Designing a nanobody against a DUF1918 domain-containing protein

The target is a DUF1918 domain-containing protein from a Microthrixaceae bacterium.

Target sequence: MASESAPSTFKAHQKVVAAVDLPDVPAGTRGKVMMRTGFSWIRYRVRFDNGVEVPWLDDRHLVAVGEYEAPAEEAGEPTGAGA

Starting nanobody, numbered sequentially along the chain: QVQLQESGGGLVQAGGSLRLSCAASGTTVSENEVGWYRQAPGKERELVAGIYKYANIYYADSVKGRFTISRDNAKNTVYLQMNSLKPEDTAVYYCAVNERYYSPGYPGKEYWGQGTQVTVSS

Predicted structure:
Amino acid sequence: MASESAPSTFKAHQKVVAAVDLPDVPAGTRGKVMMRTGFSWIRYRVRFDNGVEVPWLDDRHLVAVGEYEAPAEEAGEPTGAGA
Amino acid sequence: QVQLQESGGGLVQAGGSLRLSCAASGTTVSENEVGWYRQAPGKERELVAGIYKYANIYYADSVKGRFTISRDNAKNTVYLQMNSLKPEDTAVYYCAVNERYYSPGYPGKEYWGQGTQVTVSS
Repeated sequence: MASESAPSTFKAHQKVVAAVDLPDVPAGTRGKVMMRTGFSWIRYRVRFDNGVEVPWLDDRHLVAVGEYEAPAEEAGEPTGAGA
Repeated sequence: QVQLQESGGGLVQAGGSLRLSCAASGTTVSENEVGWYRQAPGKERELVAGIYKYANIYYADSVKGRFTISRDNAKNTVYLQMNSLKPEDTAVYYCAVNERYYSPGYPGKEYWGQGTQVTVSS
């Protein structure tokens, strides 16, 4: 769920986590913002620690490191259950 | 397949006008973020004007009051009217369409045209 204090905006080189399953990137995978762009739809290119780079992600796809909450019910595996 | 075709570039004297067109197929310009970008040699590509749904329009400070972005939904085409052109407007101009899917778990996609050269002589 998104924070009410501010829209999620990430800076270049900020560490982030996949909030949902993405192509070849399970939810919970850590990554780094490589680029931020957009004028109305703010979006990012992220390089994930598993070696996959995914363009055009936004605040529905990403959370800050430390704000990711894995679903408690699916212990021991990556999951998109919170999507 | 998404295709974007820019047209309308060329050589023009300072103070002149050009109108660029970006005709799109395989995507809908009225539902997506569409931007005009430019890149001069040795410089980074920069967004100069953008249009999104709900009348969201953006202009870079360097072009405000001189450039106007508009859209013709029936022709699926976005325009950039460039007035009062200056030599510093010389660049390759690119149209880009940025698709944002409503389904979570799908990253967006960005599509680019091949670019059209605008050259403003003094």

Every structure and every verdict below is computed; none has been measured at the bench.

1. The first design makes two edits in the binder's CDR3 loop, R100K and G108S. In the starting design, which is the first incumbent, Arg100 lies against the target's Trp41 and Arg60 and forms a salt bridge with Asp58, while Gly108 pairs backbone to backbone with Trp56. The pair is predicted to be damaging, and the incumbent stays. The model does not settle on a reliable placement, so no new contacts can be read. Lysine keeps the positive charge, so loss of charge is unlikely to be the reason, and the two edits cannot be separated.

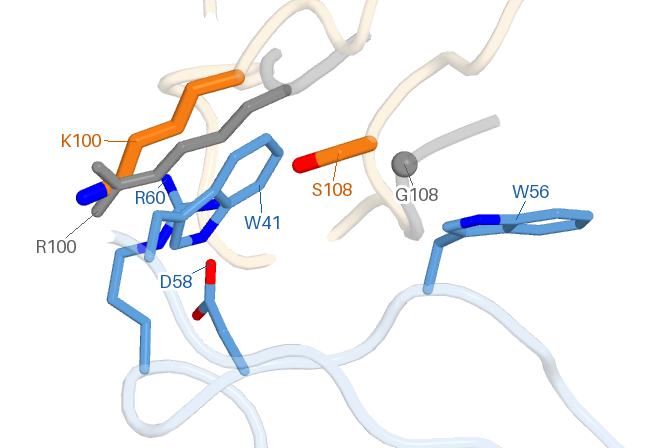
Close-up of R100K and G108S near target residues Trp41, Trp56, Asp58 and Arg60, with the old side chains gray, the new ones orange and the target's residues blue. Here and below, any dashes link polar atoms that lie close in one sampled model; the discussion ignores those that don't recur across predictions.

2. Against the same incumbent, this design combines E33F in CDR1, Y58R in CDR2 and N98D in CDR3. Glu33 rests on the target's Phe39, its side chain hydrogen-bonds to the backbone of Ser40 and Trp41, and it forms a salt bridge with Arg43. Tyr58 also lies on Phe39; Asn98 covers Trp41 and Arg43 and hydrogen-bonds to Arg43. The combination is predicted to be damaging and is dropped, with the binder's position left uncertain. A likely contributor is Phe33, which has no charge to offer Arg43.

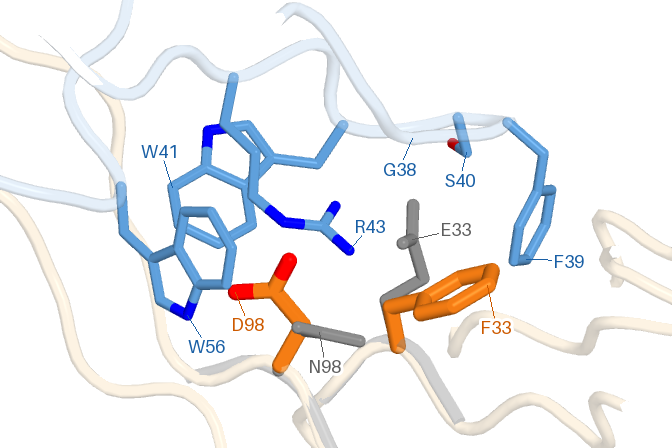
E33F and N98D laid onto the incumbent's pose, with target residues Phe39, Ser40, Trp41 and Arg43 among those drawn.

3. Two CDR3 positions at the edge of the contact change next: G105L and K109Y. Gly105 only grazes the target's Val20, Asp21, Leu22 and Pro23, and Lys109 has similarly slight contact with Trp56. Larger, more hydrophobic side chains at both places are predicted to be damaging, so the incumbent is unchanged. No dependable complex emerges from the model. Little contact was there to lose, and the contacts do not explain the result.

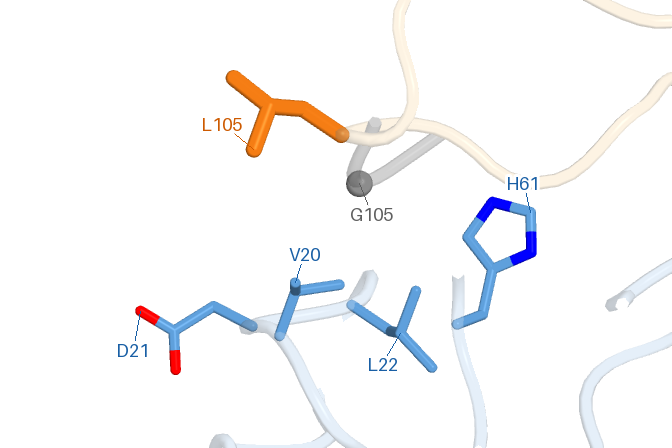
Close-up of G105L beside target residues Val20, Asp21, Leu22 and His61.

4. E33K and N98M return to the patch around the target's Arg43. The incumbent's Glu33 offers Arg43 a negative charge as well as hydrogen bonds to the backbone of Ser40 and Trp41; Asn98 adds its own hydrogen bond to Arg43. Replacing them with lysine and methionine is predicted to be damaging, and neither edit is kept. The new arrangement cannot be modelled with confidence. Lysine probably repels Arg43, reversing an attraction, though methionine's share is unknown.

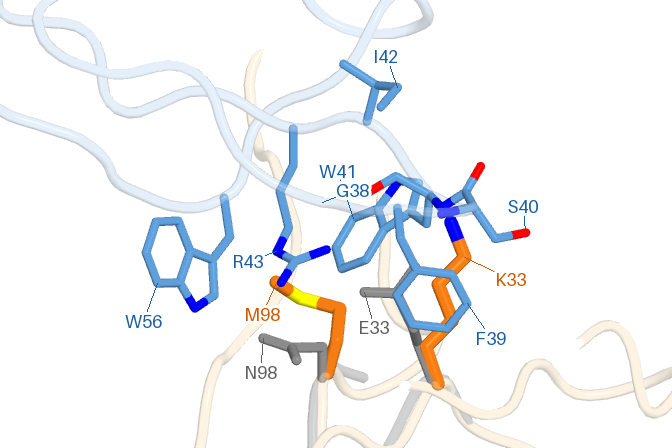
E33K and N98M laid onto the incumbent's pose, with target residues Phe39, Ser40, Trp41 and Arg43 among those drawn.

5. This design joins G50M in CDR2 to P107L and G108Y in CDR3. Gly50 makes only marginal contact with the target's Phe39. Pro107 sits against Pro23, Val54 and Leu57, and Gly108 holds its backbone pairing with Trp56. Together the edits are predicted to be damaging, leaving the incumbent in place and the new interface unresolved. Crowding is a plausible reason, since tyrosine is far larger than the glycine it replaces beside Trp56, but the three effects are not isolated.

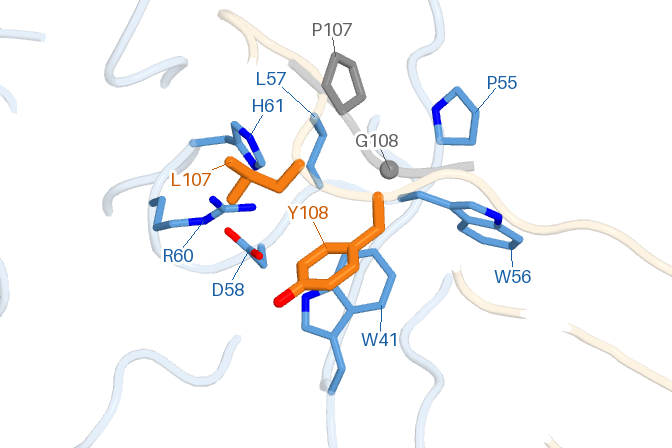
P107L and G108Y laid onto the incumbent's pose, with target residues Trp41, Trp56, Leu57 and Asp58 among those drawn.

6. V34M in CDR1 is combined with R100Q and P107I in CDR3. Val34 has slight contact with the target's Phe39, Arg100 covers Trp41 and Arg60 while bridging to Asp58, and Pro107 lies on Pro23, Val54 and Leu57. Once more the prediction is damaging, and the incumbent survives. The model gives no trustworthy view of the new contacts. Glutamine is polar but uncharged, so the lost salt bridge to Asp58 may be part of the cost.

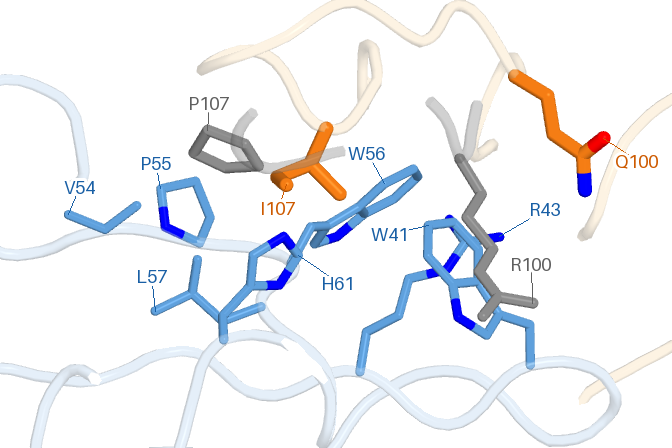
Close-up of R100Q and P107I, with target residues Trp41, Val54, Trp56 and Leu57 among those drawn.

7. Two small CDR2 edits follow, G50A and Y52F. Gly50 lies at the margin of the target's Phe39, whereas Tyr52 rests on Phe39 and Ser40. Alanine adds one methyl group; phenylalanine keeps the aromatic ring but loses the hydroxyl. Modest as they look, the edits are predicted to be damaging, and neither is carried forward. The complex is no longer placed reliably. Tyr52 had no recorded hydrogen bond to lose, so the contacts leave this result unexplained.

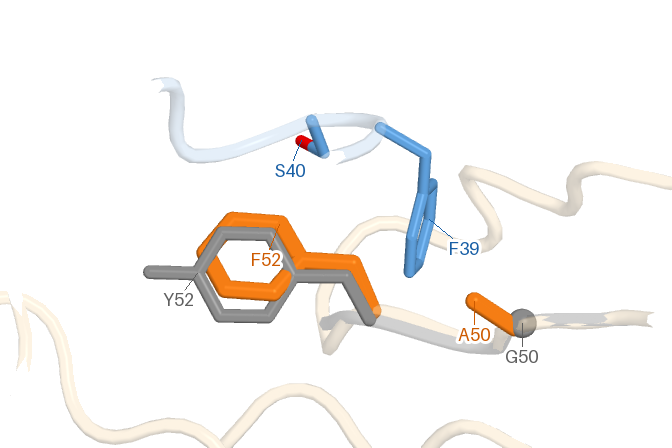
G50A and Y52F laid onto the incumbent's pose beside target residues Phe39 and Ser40.

8. E33R and V34I in CDR1 are now paired with R100S in CDR3. The incumbent uses Glu33 against the target's Arg43 and Arg100 against Asp58, two salt bridges of opposite sense; Val34 merely brushes Phe39. The trio is predicted to be damaging, so all three residues stay as they were. No firm binding arrangement is found. Electrostatics offer the simplest inference: Arg33 would face Arg43 with like charge, and Ser100 cannot replace the charge paired with Asp58.

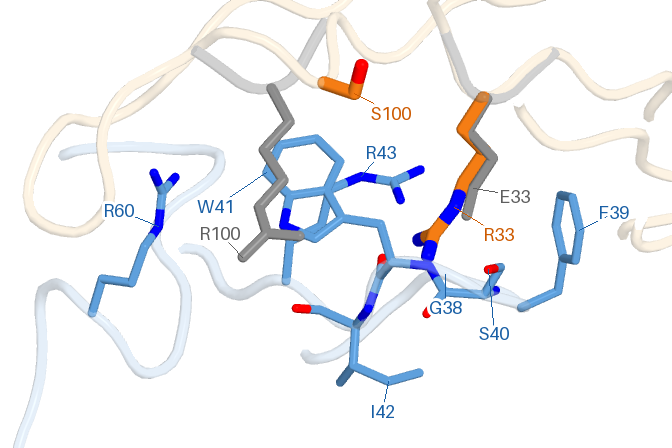
E33R and R100S laid onto the incumbent's pose, with target residues Phe39, Trp41, Arg43 and Arg60 among those drawn.

9. Three CDR3 edits come together: Y101S, P104R and G105Y. Tyr101 hydrogen-bonds through its backbone to the target's Arg60, Pro104 has no steady contact, and Gly105 only skims the stretch from Val20 to Pro23. This design is predicted to be strongly advantageous and becomes the incumbent, carrying all three edits forward. Ser101 retains the backbone bond. Arg104 and Tyr105 both settle against Val20, Arg104 adds a backbone hydrogen bond to His61, and neighboring Tyr106 gains contact with Pro23. Tyr102 loses its backbone bond to Arg60, and Pro107 its contact with Leu57. The broader contact around Val20 probably helps, but no single edit can claim the gain.

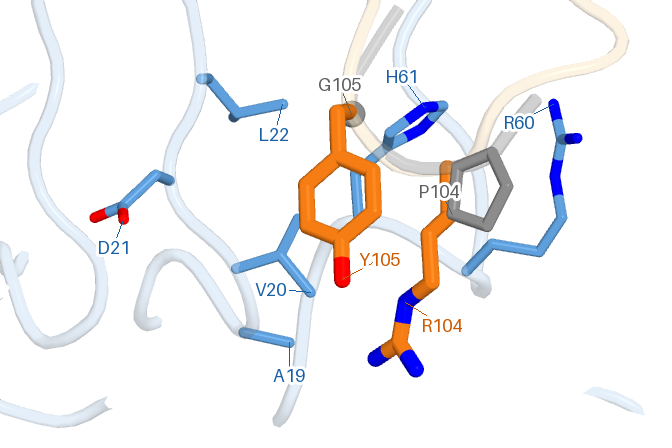
Close-up of P104R and G105Y, with target residues Val20, Asp21, Arg60 and His61 among those drawn.

10. Y106R and G108N are made on the new incumbent. Tyr106 touches the target's Pro23 and hydrogen-bonds to His61 through its backbone; Gly108 has only its backbone pairing with Trp56. The result is predicted to be strongly advantageous, and both edits are carried forward. Arg106 keeps the backbone bond but gives up Pro23. Asn108 keeps the pairing, lies against Trp41 and Trp56, and adds side-chain hydrogen bonds to the backbone of Trp56 and to Asp58 and Arg60. Pro107 regains Leu57, while Glu33 loses its bonds to the backbone of Ser40 and Trp41. Asparagine's polar side chain is the likelier source of the gain, though the pair was not split.

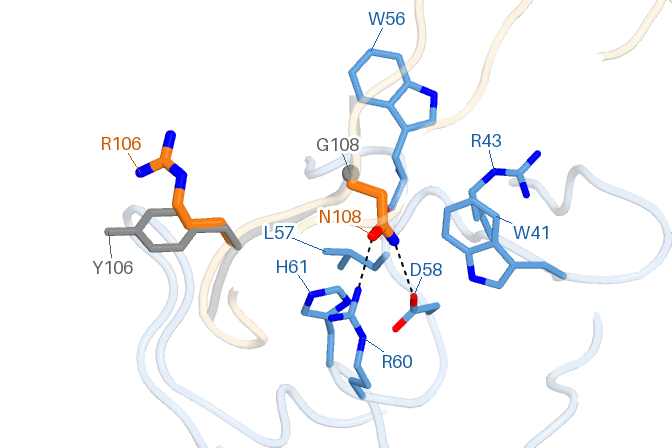
Close-up of Y106R and G108N, with target residues Trp41, Trp56, Asp58 and Arg60 among those drawn.

11. S101N is combined with Y105G and N108G, the last two restoring the starting glycines. In the incumbent, Ser101 bonds to the target's Arg60 through its backbone, Tyr105 covers Val20, and Asn108 holds its network with Trp56, Asp58 and Arg60. The edits are predicted to be strongly damaging, and the incumbent remains. The complex loses its well-defined placement. Glycine has no side chain to supply the contacts made by Tyr105 and Asn108, which probably accounts for some of the loss; the part played by Asn101 is unclear.

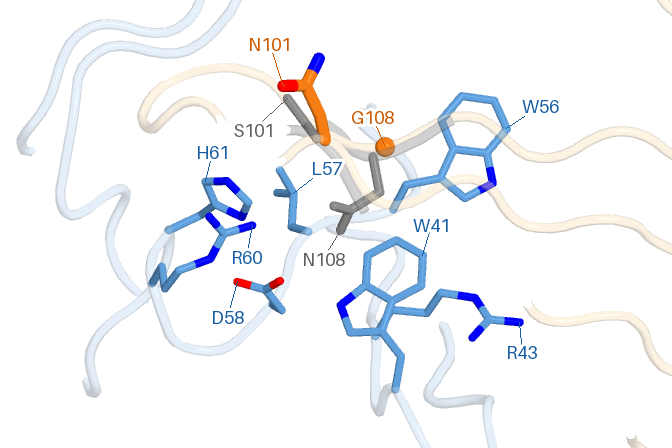
Close-up of S101N and N108G, with target residues Trp41, Trp56, Asp58 and Arg60 among those drawn.

12. Y52A in CDR2 accompanies R104M in CDR3. Tyr52 now lies on the target's Phe39 and Trp41, and Arg104 sits against Val20 with a backbone bond to His61. The pair is predicted to be tolerated, roughly matching the incumbent without replacing it. Ala52 still reaches Phe39; Met104 keeps Val20 and the backbone bond and also touches Arg60. Glu33 regains side-chain bonds to the backbone of Ser40 and Trp41 and adds one to the Ser40 side chain, while Asn56 leaves Ser40. These gains may offset the loss of the tyrosine ring.

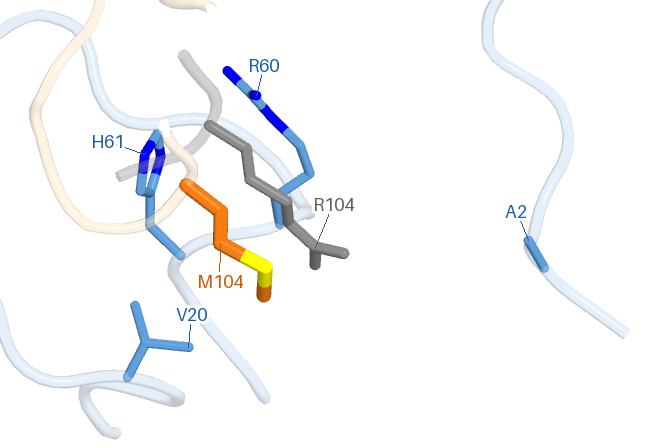
Close-up of R104M beside target residues Ala2, Val20, Arg60 and His61.

13. R100K returns, this time with S101R. Arg100 covers the target's Trp41 and Arg60, and Ser101 makes its backbone bond to Arg60. The combination is predicted to be damaging, so neither edit is retained. Yet Lys100 preserves the contacts of Arg100, Arg101 preserves the backbone bond, and Tyr102 gains one to Arg60; only Tyr52's contact with Trp41 disappears. The contacts explain little here, although another positive charge near Arg60 may be unfavorable.

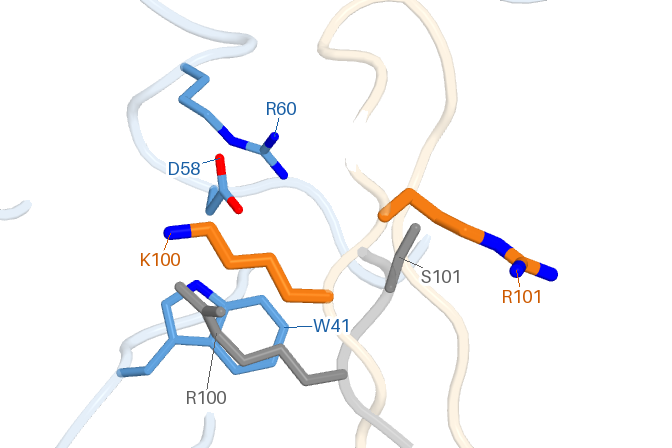
Close-up of R100K and S101R beside target residues Trp41, Asp58 and Arg60.

14. G50Y in CDR2 joins S103H and N108V in CDR3. Gly50 has a slight contact with the target's Phe39, Ser103 has similarly light ones with Arg60 and His61, and Asn108 anchors the hydrogen bonds around Trp56. This design is predicted to be strongly damaging and leaves the incumbent untouched. Its interface cannot be modelled dependably. Valine's nonpolar side chain cannot make asparagine's hydrogen bonds, a likely part of the cost, with the other two edits unresolved.

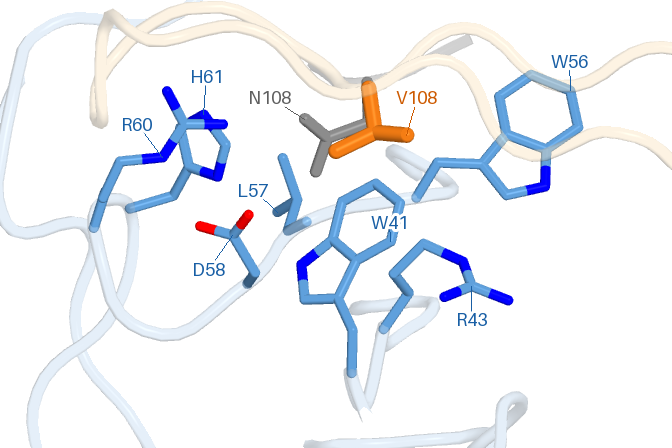
N108V laid onto the incumbent's pose, with target residues Trp41, Trp56, Asp58 and Arg60 among those drawn.

15. S101D and R104W alter neighboring parts of CDR3. Ser101 contributes its backbone bond to the target's Arg60; Arg104 contributes contact with Val20 and a backbone bond to His61. The two edits are predicted to be damaging, and the incumbent is kept. Asp101 maintains its backbone bond, but Trp104 has only light contact with Val20, Asp21 and His61 and loses the backbone bond. Tyr105 also leaves Val20. This weakened contact is a reasonable explanation, perhaps because tryptophan's bulk fits poorly.

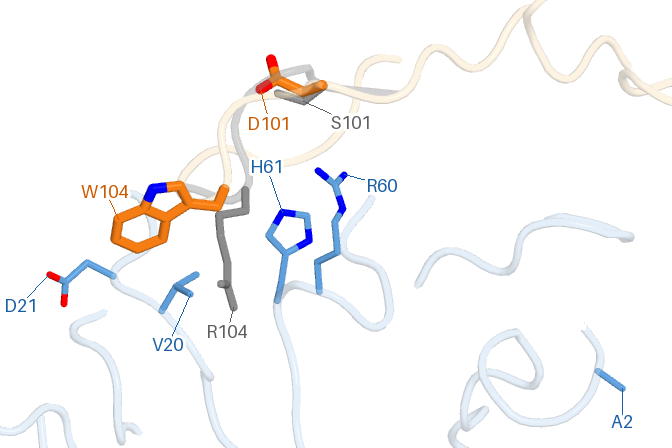
Close-up of S101D and R104W, with target residues Val20, Asp21, Arg60 and His61 among those drawn.

16. Y54N in CDR2 is paired with S101A in CDR3. Tyr54 has no steady contact with the target, and Ser101 reaches Arg60 through its backbone alone. The pair is predicted to be advantageous, and both edits enter the incumbent. Asn54 still has no steady contact, and Ala101 makes the same backbone bond. The contacts therefore do not explain the improvement, nor do they show which edit matters more.

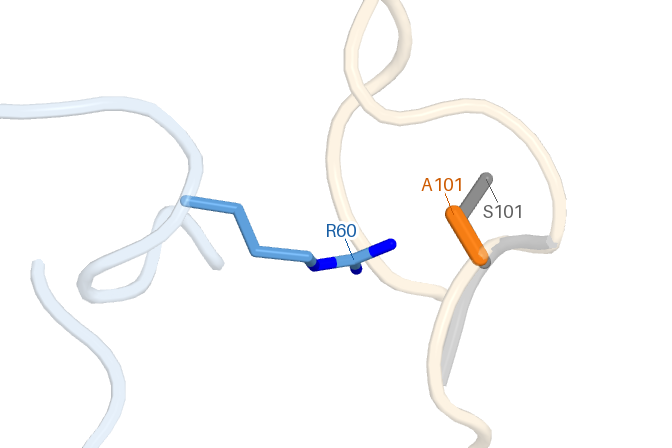
Close-up of S101A beside target residue Arg60.

17. E33V in CDR1 and Y52F in CDR2 are tried on this incumbent. Glu33 lies on the target's Phe39 and bridges to Arg43, while Tyr52 rests on Phe39 and Trp41. Together they are predicted to be strongly damaging, and the incumbent stands. No reliable arrangement is recovered. Valine cannot maintain a salt bridge with Arg43, a probable contributor, but the effect of losing Tyr52's hydroxyl is not separated from it.

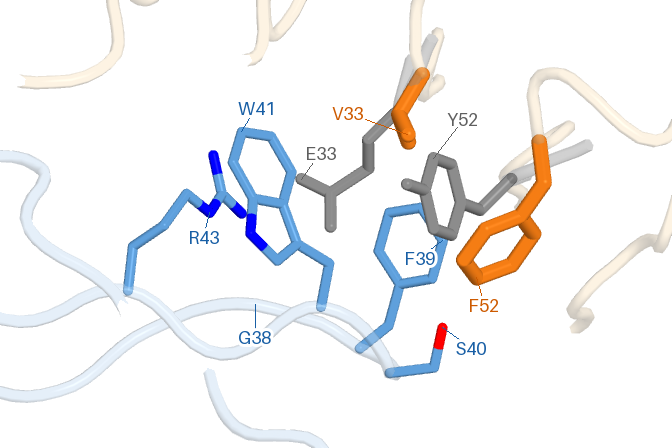
Close-up of E33V and Y52F, with target residues Phe39, Ser40, Trp41 and Arg43 among those drawn.

The best design overall is the incumbent formed by Y54N and S101A. Relative to the start it carries Y54N, Y101A, P104R, G105Y, Y106R and G108N, and it is predicted to be far better than the starting design.

Final nanobody sequence: QVQLQESGGGLVQAGGSLRLSCAASGTTVSENEVGWYRQAPGKERELVAGIYKNANIYYADSVKGRFTISRDNAKNTVYLQMNSLKPEDTAVYYCAVNERAYSRYRPNKEYWGQGTQVTVSS

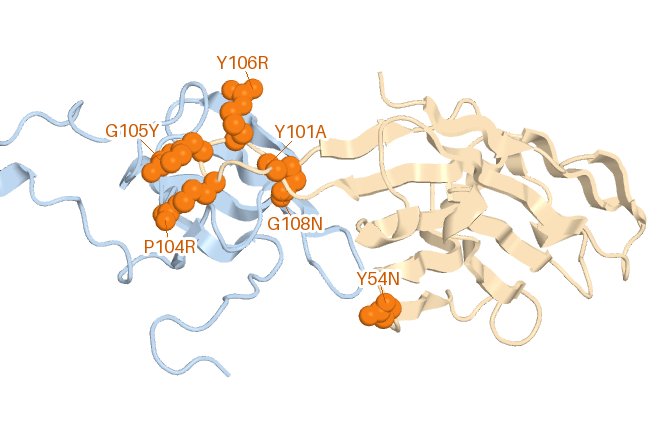
The whole final complex, with the target pale blue, the binder pale orange and the side chains that differ from the start shown as orange spheres.

What this target wants from a binder, as far as the predictions show, is matched charge at two points, polar bonding beside Trp56, and close contact around Val20. At binder position 33 they favor glutamate, facing the target's Arg43; phenylalanine, valine, lysine and arginine all appear in damaging designs. At position 100 they favor arginine, near Trp41, Arg60 and Asp58. Lysine, glutamine and serine fare worse there, always alongside other edits. Asn98, which bonds to Arg43, is also worth keeping.

Position 108 favors asparagine, whose side chain bonds to the Trp56 backbone, Asp58 and Arg60. Glycine serves in the start, but restoring it later accompanies a strong loss; serine, tyrosine and valine also occur in damaging combinations. Next to it, Pro107 fits against Pro23, Val54 and Leu57, and designs with leucine or isoleucine there do worse.

Around Val20, the predictions favor Arg104 with Tyr105. Methionine at 104 is tolerated alongside Y52A, while tryptophan accompanies lost contacts. At 101, small uncharged alanine or serine suits a position that works through its backbone; asparagine, aspartate and arginine appear only in damaging designs. Arg106 is part of a strong gain, but its own contribution is unproven.

In CDR2, Gly50 is best left alone, since alanine, methionine and tyrosine all accompany losses. Tyr52 lies on Phe39 and Trp41, but its ring is not strictly required: alanine is tolerated with R104M, whereas both designs containing phenylalanine do worse. The chief things to avoid are positive charge facing Arg43, loss of the charge facing Asp58, and nonpolar or bulky replacements at 108. Because the edits were tested in groups, these remain preferences to check one at a time, not settled rules.